Target, beta-phosphoglucomutase from Chlamydiia (possibly one domain of it): MNFLQCDAIFFDFDGLLVNTEHLHFEAYRQMMLQNDASFPWDFPTFASVAHKSSTGLRKMITAHAPKLVEQKGWDTLYNEKKACYQALLKQGCLELMSGAEEILNRVKESKIPHCVVTNSTKEQVELIQEHLPILKQIPLWVTREDYDNPKPAPDGYLKAIELLKASGKMVGFEDALRGIRSLQGAKIDPILICSPDHPQMEEVSHEDFPHFSSFHQMLNSHFL
Binder, the starting nanobody: QVQLVESGGGLVRPGGSLRLSCAASGSISDFNTMGWYRQAPGKQRELVARINSRGYTKYADSVKGRFTISRDNAKNAVYLQMNSLKPEDTAVYYCNALYVFDSVEEYWGQGTQVTVSS

The two are predicted to dock like this:
């Protein structure tokens, strides 16, 4: 498959183009430690919980530290987590994922219409763009506010197709199965970019779509 | 400055044919998508047909089999052959072009009237 012979390309954002899942993990860890609570989870466990539900992290933390959550309240703790996340951004911990810059440059040079479709809000996206200016070169961003139902529903990708007036061969990149389902529902050919260590890879081994450990690995594989 | 100029509109009897043309001028010669929209009085503007630079097309259901879109990339032009015209096709027809590079840039023509009447 030559991905550069597509008519439109659709990118996820968090965990695909940028290391924001790791930054959220570290921000929660710092928030818990500054409140004298342990943080016993490794990144794969954290990521698995975060990928499954919007409330999973809150439930996991509340079960682990019920007195802290009762004493301060979840909203206060979440605001402290957001402050830790902001501090990580200011410290320069935000990075592009392996091969993301090369893919974005190749797609731009080939003049292929492309966009990001993310469950993140416009505010969250703008904050990250300020720290990684290459992201400002992406011609279209479909953020959480632009569509009704979040991934795994196809709504965001359907909105992106409409805004790009896309037709022909369409390819989408995702780091999570819920995003793959969103692409499939929009009839976009999916490609998974995900570390082989991620727990979802057990389920992926039974699937029929292409997957790679990184954009860098994909670029070296002659898949293009 | 990009400018889209439509031509080929007019008055035609039911069952007749018209060919709309739209030529783009200015700094952009490699539009990703070109197409035709229409707006009848009291109605919202609707897609009629669009075509990308590789020739993939999309048609409104109401015009399938009667209208054919084509484009000439070298002339930076898009055409709409309209056959078997019906009174319901009466509308202002607008050329549209989309350029996607650093941002999504959408351009519209001034419109050309198509009237299908006995």

The target belongs to a family of enzymes that interconvert beta-glucose 1-phosphate and glucose 6-phosphate. Structures and outcomes here are all computed, not measured: every verdict on binding is a prediction read from a modelled interface. Both chains are numbered sequentially from their first residue, so the nanobody numbers follow no antibody scheme.

The site on the target mixes charge and grease. Lys108, Lys111 and Lys165 make much of it positive, Asp7 supplies a negative spot beside Gln5 and Cys6, and Pro113, Pro139, Leu140 and Leu164 offer nonpolar surface. Ser167 and Gly168 sit in a loop close to Lys165.

In the starting model, the binder's CDR1 uses Asp30 in a salt bridge with Lys111, Asn32 against Pro113 and Thr33 against Lys165. CDR2 reaches Asp7 through Asn52, Arg54 and Tyr56. CDR3 lays Leu98, Val100 and Val104 over the nonpolar patches, while Asp102 pairs with Lys108 and Glu106 with Lys165. Each step below makes one swap on the incumbent, meaning the best design so far.

Step 1: Ser103 to Tyr

Ser103 is in the binder's CDR3, where it makes only light contact with the target's Pro139. The swap puts a large aromatic ring in place of a very small side chain.

As for Ser103 to Tyr, the binder is predicted to end up binding far worse, so the starting design remains the incumbent. The model doesn't settle on a dependable placement for Tyr103, so its contacts can't be read. The likely problem is size: there may be no room for a ring here.

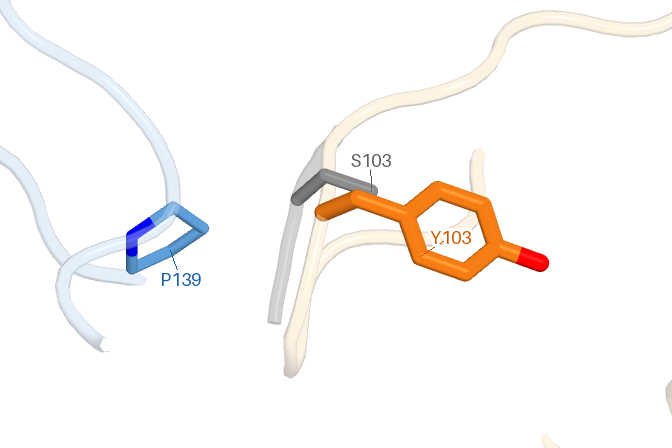
Close-up of Ser103 to Tyr beside the target's Pro139, with the old side chain in gray, the new one in orange and the target in blue. Dashes in these pictures mark polar contacts in a single prediction; the discussion ignores those that don't recur across predictions.

Step 2: Ser53 to Asn

Ser53 is in CDR2, between two residues that reach Asp7, but has no lasting contact with the target itself. Asn is somewhat larger and still polar.

The interaction between the target and the Ser53 to Asn variant is predicted to be essentially unaffected, and the incumbent stays. Asn53 finds no lasting contact either. Elsewhere, Arg50 gains a hydrogen bond to Ser167 and Asp30 loses its salt bridge with Lys111. A side chain that doesn't touch the target probably has little direct say in binding.

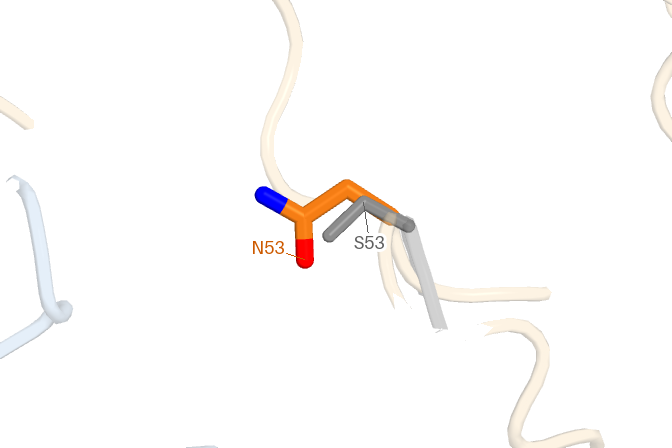
Close-up of Ser53 to Asn, where no target residue is close enough to be drawn.

Step 3: Phe101 to Leu

Phe101, in CDR3, rests against the target's Lys108 and Lys111. Leu keeps the position nonpolar but removes the aromatic ring.

Phe101 to Leu is predicted to render the binder less potent at binding the target, and the incumbent stays. Leu101 loses both lysines and only grazes Gln137 and Pro139, and the Asp30 to Lys111 salt bridge disappears too. A plausible reason is the lost ring, since aromatic faces sit well against positively charged lysines.

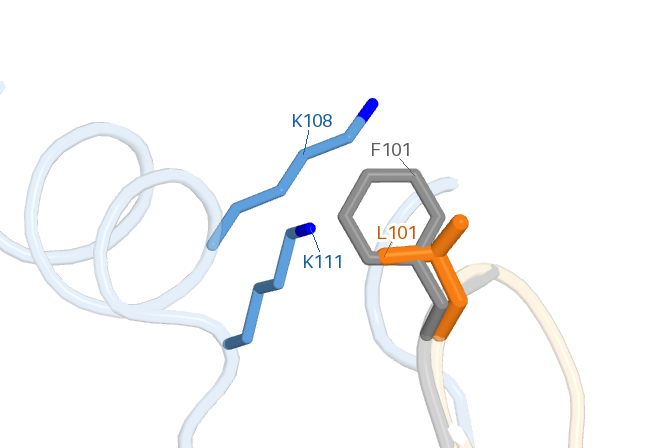
Close-up of Phe101 to Leu with the target's Lys108 and Lys111.

Step 4: Arg50 to Asn

Arg50, in CDR2, lies against the target's Lys165 and hydrogen-bonds to the backbone of Lys165 and Ala166. Asn is shorter and carries no charge.

As for Arg50 to Asn, the binder is predicted to end up binding better, and this variant becomes the incumbent. Asn50 has just a faint contact with Lys165, so the gain doesn't come from added contacts. It may come from relief: Arg and Lys are both positive and tend to repel.

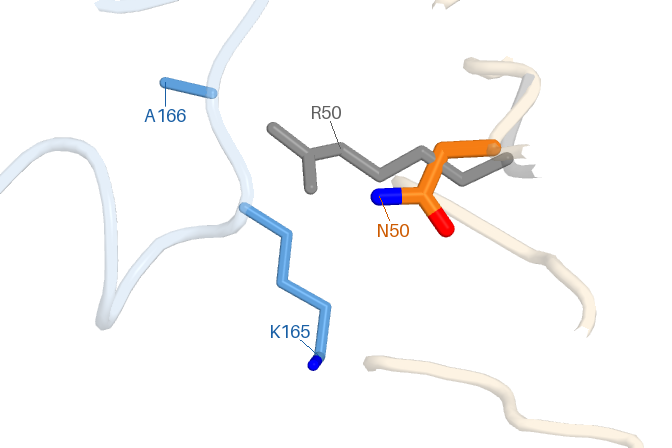
Close-up of Arg50 to Asn with the target's Lys165 and Ala166.

Step 5: Ser53 to Asn

This is the swap from step 2, now made on the incumbent that carries Asn50. Ser53 still has no lasting contact with the target.

The interaction between the target and this variant is predicted to be about the same as before, and the incumbent stays. Asn53 doesn't engage the target here either. As in step 2, the position seems to lie outside the working part of the interface.

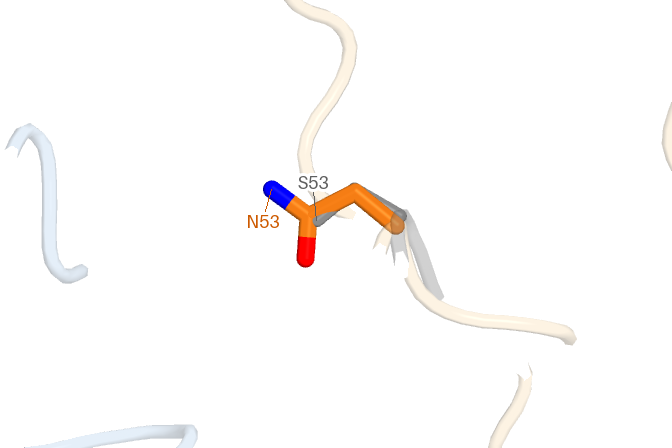
Close-up of Ser53 to Asn on the Asn50 background, where no target residue is close enough to be drawn.

Step 6: Val100 to Leu

Val100, in CDR3, sits against the target's Pro113, Pro139 and Leu164. Leu is just as nonpolar and slightly larger.

Val100 to Leu is predicted to render the binder far less potent at binding the target, and the incumbent stays. The model gives no trustworthy position for Leu100, so there are no new contacts to compare. Since both residues are nonpolar, the extra bulk is the likelier culprit.

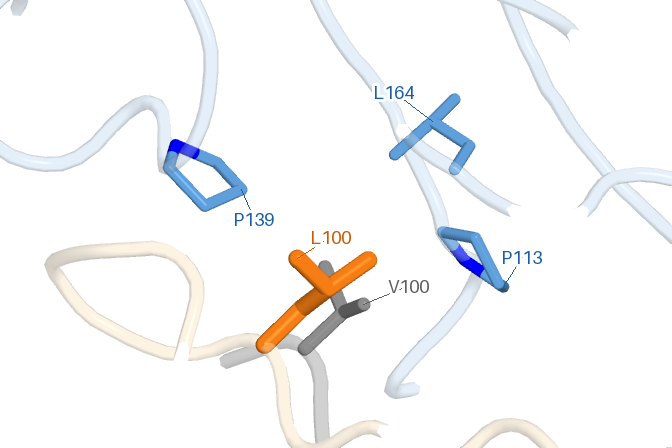
Close-up of Val100 to Leu with the target's Pro113, Pro139 and Leu164.

Step 7: Arg54 to Ile

Arg54, in CDR2, forms a salt bridge with the target's Asp7, hydrogen-bonds to the backbone of Gln5 and lies against both residues. Ile is nonpolar and has no charge.

As for Arg54 to Ile, the binder is predicted to end up binding far worse, and the incumbent stays. Ile54 has no reliable placement in the model. Whatever its position, it can't form a salt bridge with Asp7, which probably explains much of the loss.

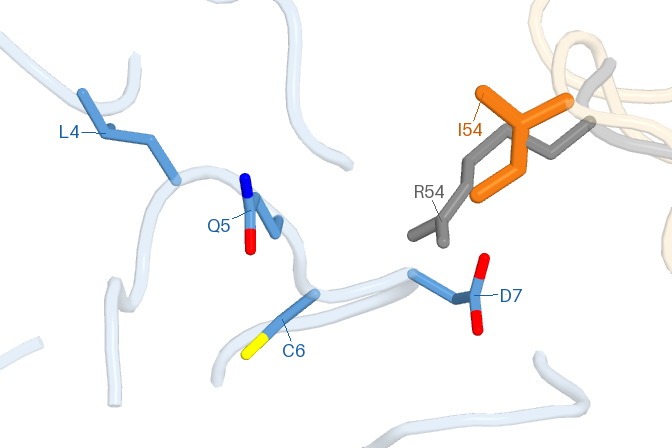
Close-up of Arg54 to Ile with the target's Leu4, Gln5, Cys6 and Asp7.

Step 8: Phe101 to His

This swap returns to Phe101, which lies against Lys108 and Lys111. His is smaller and more polar than Phe, but still has an aromatic ring.

The interaction between the target and the Phe101 to His variant is predicted to be largely unaffected, and the incumbent stays. His101 leaves the two lysines and brushes Gln137 and Pro139, just as Leu101 did in step 3. The contacts therefore don't explain why His fares better than Leu; its ring may help, though the two swaps were made on different incumbents.

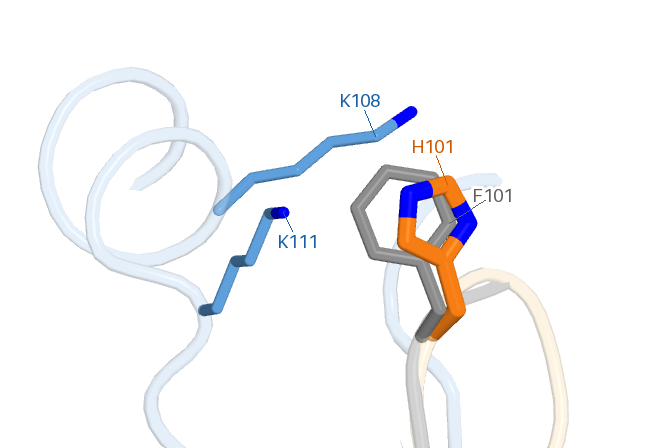
Close-up of Phe101 to His with the target's Lys108 and Lys111.

Step 9: Tyr56 to Arg

Tyr56, at the end of CDR2, lies against the target's Ser167 and Gly168. Arg brings a long, positively charged side chain within range of Asp7.

Tyr56 to Arg is predicted to render the binder far less potent at binding the target, and the incumbent stays. Arg56 does form a salt bridge with Asp7, but it gives up Ser167 and Gly168, and the Asp102 to Lys108 salt bridge is lost as well. Asp7 already has Arg54 as a partner, so a second positive charge may add little to offset the missing ring.

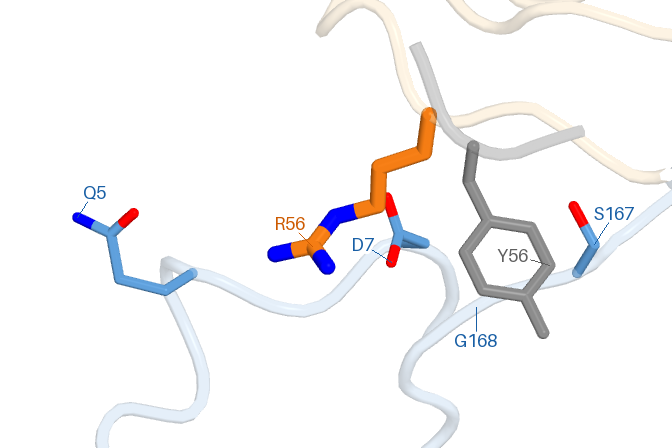
Close-up of Tyr56 to Arg with the target's Gln5, Asp7, Ser167 and Gly168.

Step 10: Arg54 to Phe

Here Arg54, with its salt bridge to Asp7 and its contacts with Gln5, is replaced by a large, uncharged aromatic residue.

As for Arg54 to Phe, the binder is predicted to end up binding far worse, and the incumbent stays. Phe54, like Ile54, has no dependable placement. The two results agree: a nonpolar side chain, branched or aromatic, can't replace the charge that pairs with Asp7.

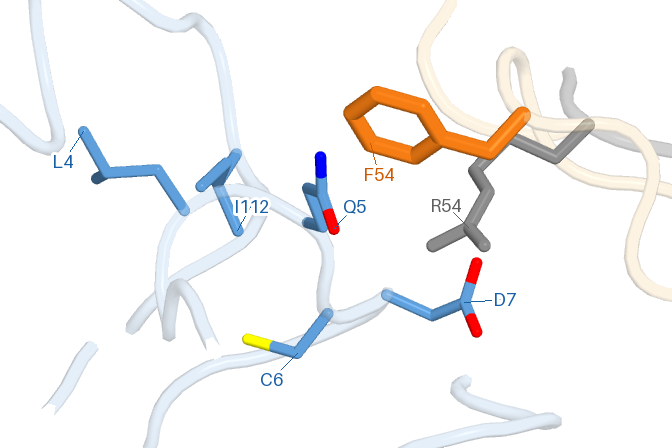
Close-up of Arg54 to Phe with the target's Leu4, Gln5, Cys6, Asp7 and Ile112.

Step 11: Asn52 to Leu

Asn52, in CDR2, hydrogen-bonds to the target's Asp7. Leu is similar in size but nonpolar.

The interaction between the target and the Asn52 to Leu variant is predicted to suffer badly, and the incumbent stays. Leu52 still lies against Asp7, and Arg54 picks up contact with Cys6, but the hydrogen bond is gone. A greasy side chain against a charged one is a poor match, which probably accounts for the drop.

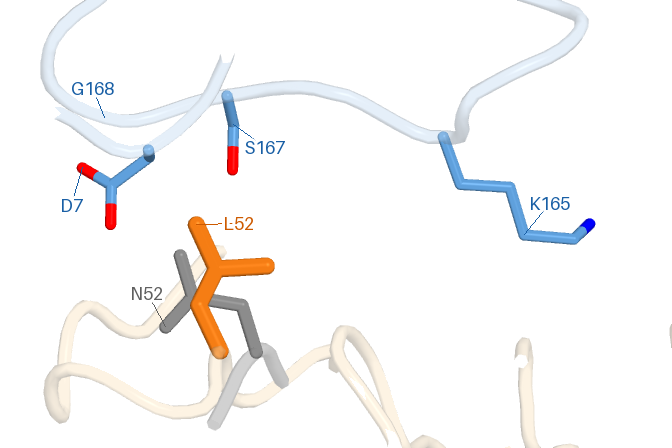
Close-up of Asn52 to Leu with the target's Asp7, Lys165, Ser167 and Gly168.

Step 12: Asn32 to Arg

Asn32, in CDR1, rests on the target's Pro113. Arg is longer and positively charged.

Asn32 to Arg is predicted to render the binder far less potent at binding the target, and the incumbent stays. Arg32 still rests on Pro113, so the listed contact doesn't explain the fall. One possibility is the added positive charge in a region that already holds Lys111.

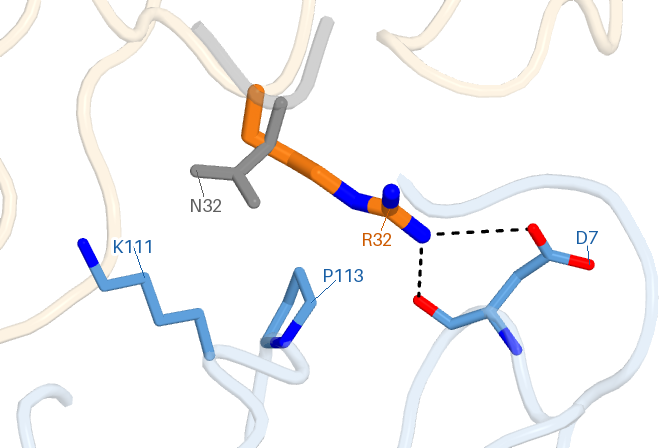
Close-up of Asn32 to Arg with the target's Asp7, Lys111 and Pro113.

Step 13: Thr33 to Asp

Thr33, in CDR1, lies against the target's Lys165 and hydrogen-bonds to its backbone. Asp adds a negative charge next to that lysine.

As for Thr33 to Asp, the binder is predicted to end up binding far worse, and the incumbent stays. Asp33 keeps only slight contact with Leu164 and Lys165 and forms no salt bridge. Asn96 gains a hydrogen bond to Lys165, while Asp102 loses its salt bridge with Lys108. The likely cost is a charge brought in without a partner, at the expense of good packing.

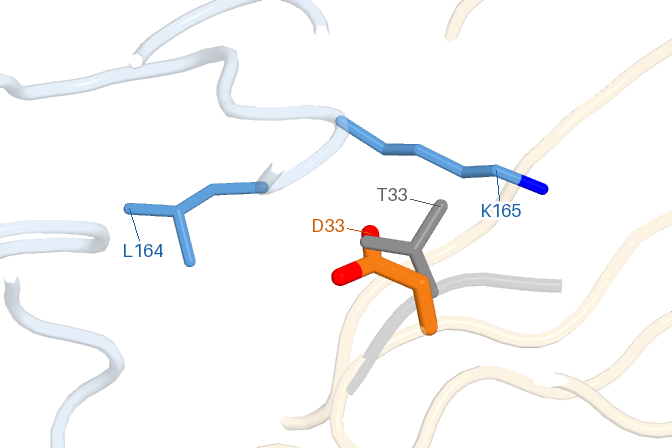
Close-up of Thr33 to Asp with the target's Leu164 and Lys165.

Step 14: Asp102 to Asn

Asp102, in CDR3, forms a salt bridge with the target's Lys108. Asn has nearly the same shape without the charge.

The interaction between the target and the Asp102 to Asn variant is predicted to benefit, and this variant becomes the incumbent. Asn102 hydrogen-bonds to Lys108, the backbone of Phe101 does the same, and Asn96 gains a hydrogen bond to Lys165. These new polar contacts may outweigh the lost salt bridge, though the model doesn't prove it.

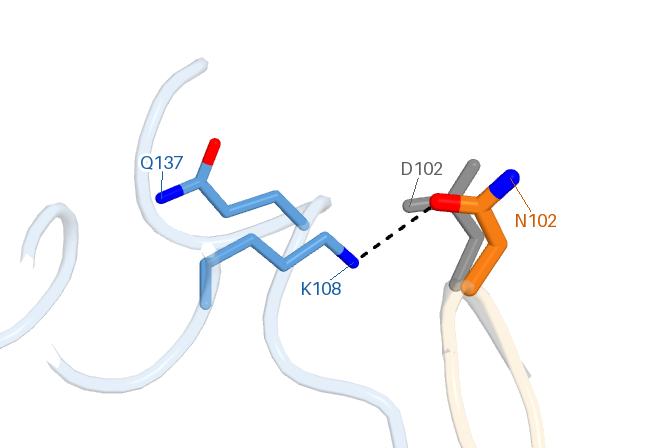
Close-up of Asp102 to Asn with the target's Lys108 and Gln137.

Step 15: Ser53 to Asn

The step 2 swap is made once more, on the incumbent that now carries Asn50 and Asn102. Ser53 still has no lasting contact with the target.

Ser53 to Asn is predicted to render the binder neither noticeably more nor less potent at binding the target, and the incumbent stays. Asn53 makes no lasting contact. Three backgrounds now give the same answer, as expected for a side chain that stays clear of the target.

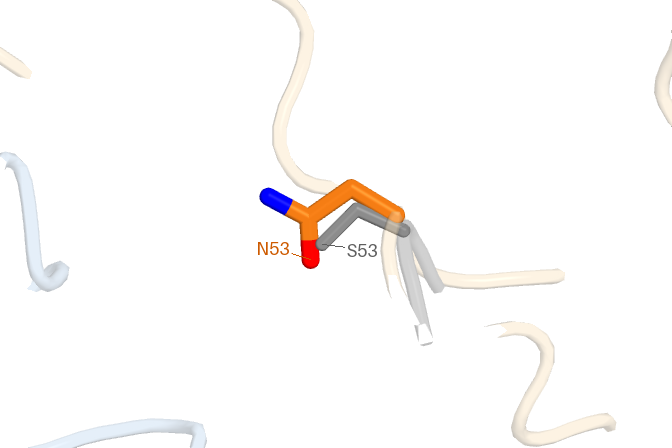
Close-up of Ser53 to Asn on the Asn50 and Asn102 background, where no target residue is close enough to be drawn.

Step 16: Thr33 to Val

Thr33 lies against Lys165 and hydrogen-bonds to its backbone. Val has almost the same size and shape but lacks the hydroxyl group.

As for Thr33 to Val, the binder is predicted to end up binding better, and this variant becomes the incumbent. Val33 keeps its place against Lys165 but loses the hydrogen bond, while Asp30 forms a salt bridge with Lys111. A nonpolar side chain of the same size may simply suit this packed spot, with the salt bridge possibly helping.

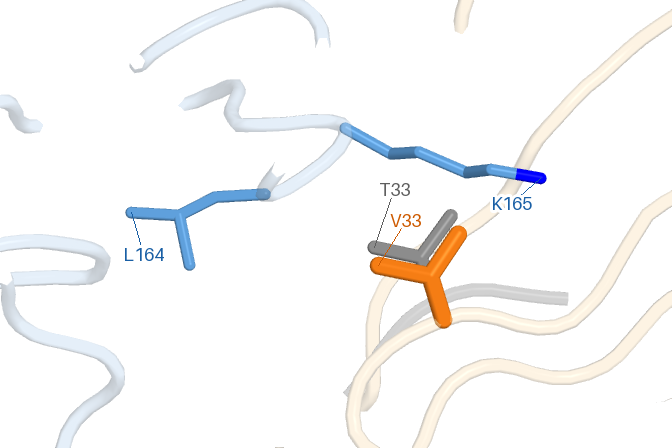
Close-up of Thr33 to Val with the target's Leu164 and Lys165.

Where the design ends up

The best design carries three swaps, Arg50 to Asn, Asp102 to Asn and Thr33 to Val, and is predicted to bind far better than the start: QVQLVESGGGLVRPGGSLRLSCAASGSISDFNVMGWYRQAPGKQRELVANINSRGYTKYADSVKGRFTISRDNAKNAVYLQMNSLKPEDTAVYYCNALYVFNSVEEYWGQGTQVTVSS

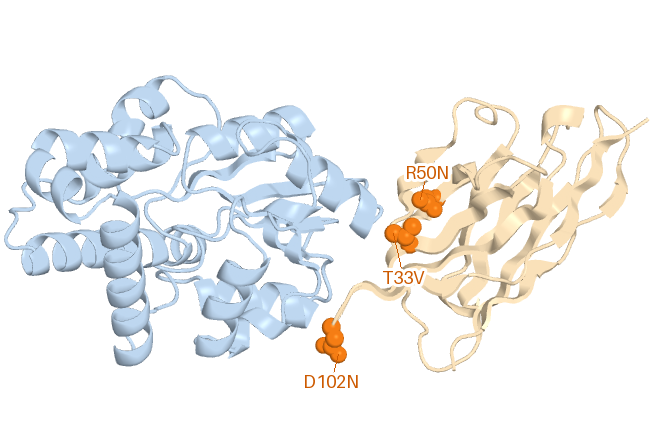
The whole final complex, with the target in pale blue, the binder in pale orange and the side chains that differ from the start shown as orange spheres.

What this target wants from a binder

Around Asp7, the predictions favor Arg at 54 for its charge and Asn at 52 for its hydrogen bond; nonpolar replacements at either position fare far worse. Tyr56 belongs with them, since its ring appears to be worth more than a second salt bridge to Asp7.

Around the lysines, charge needs care. The predictions favor uncharged Asn over Arg at 50 and over Asp at 102, and they disfavor Arg at 32. At 33, a compact side chain that packs on Lys165 is favored: Val over Thr, and both over Asp. So a negative charge near a lysine isn't automatically a gain, although Asp30 and Glu106 do form salt bridges in the final model.

On the nonpolar side, Val100 appears to fit closely, and even Leu is disfavored. Position 103 is better left small than given a Tyr. Position 101 tolerates Phe or His better than Leu, which hints at a preference for a ring. Position 53 looks indifferent to Ser or Asn, so effort is better spent elsewhere. Leu98 and Val104 also cover nonpolar surface in the model, but no swap tests them, so their importance remains an assumption.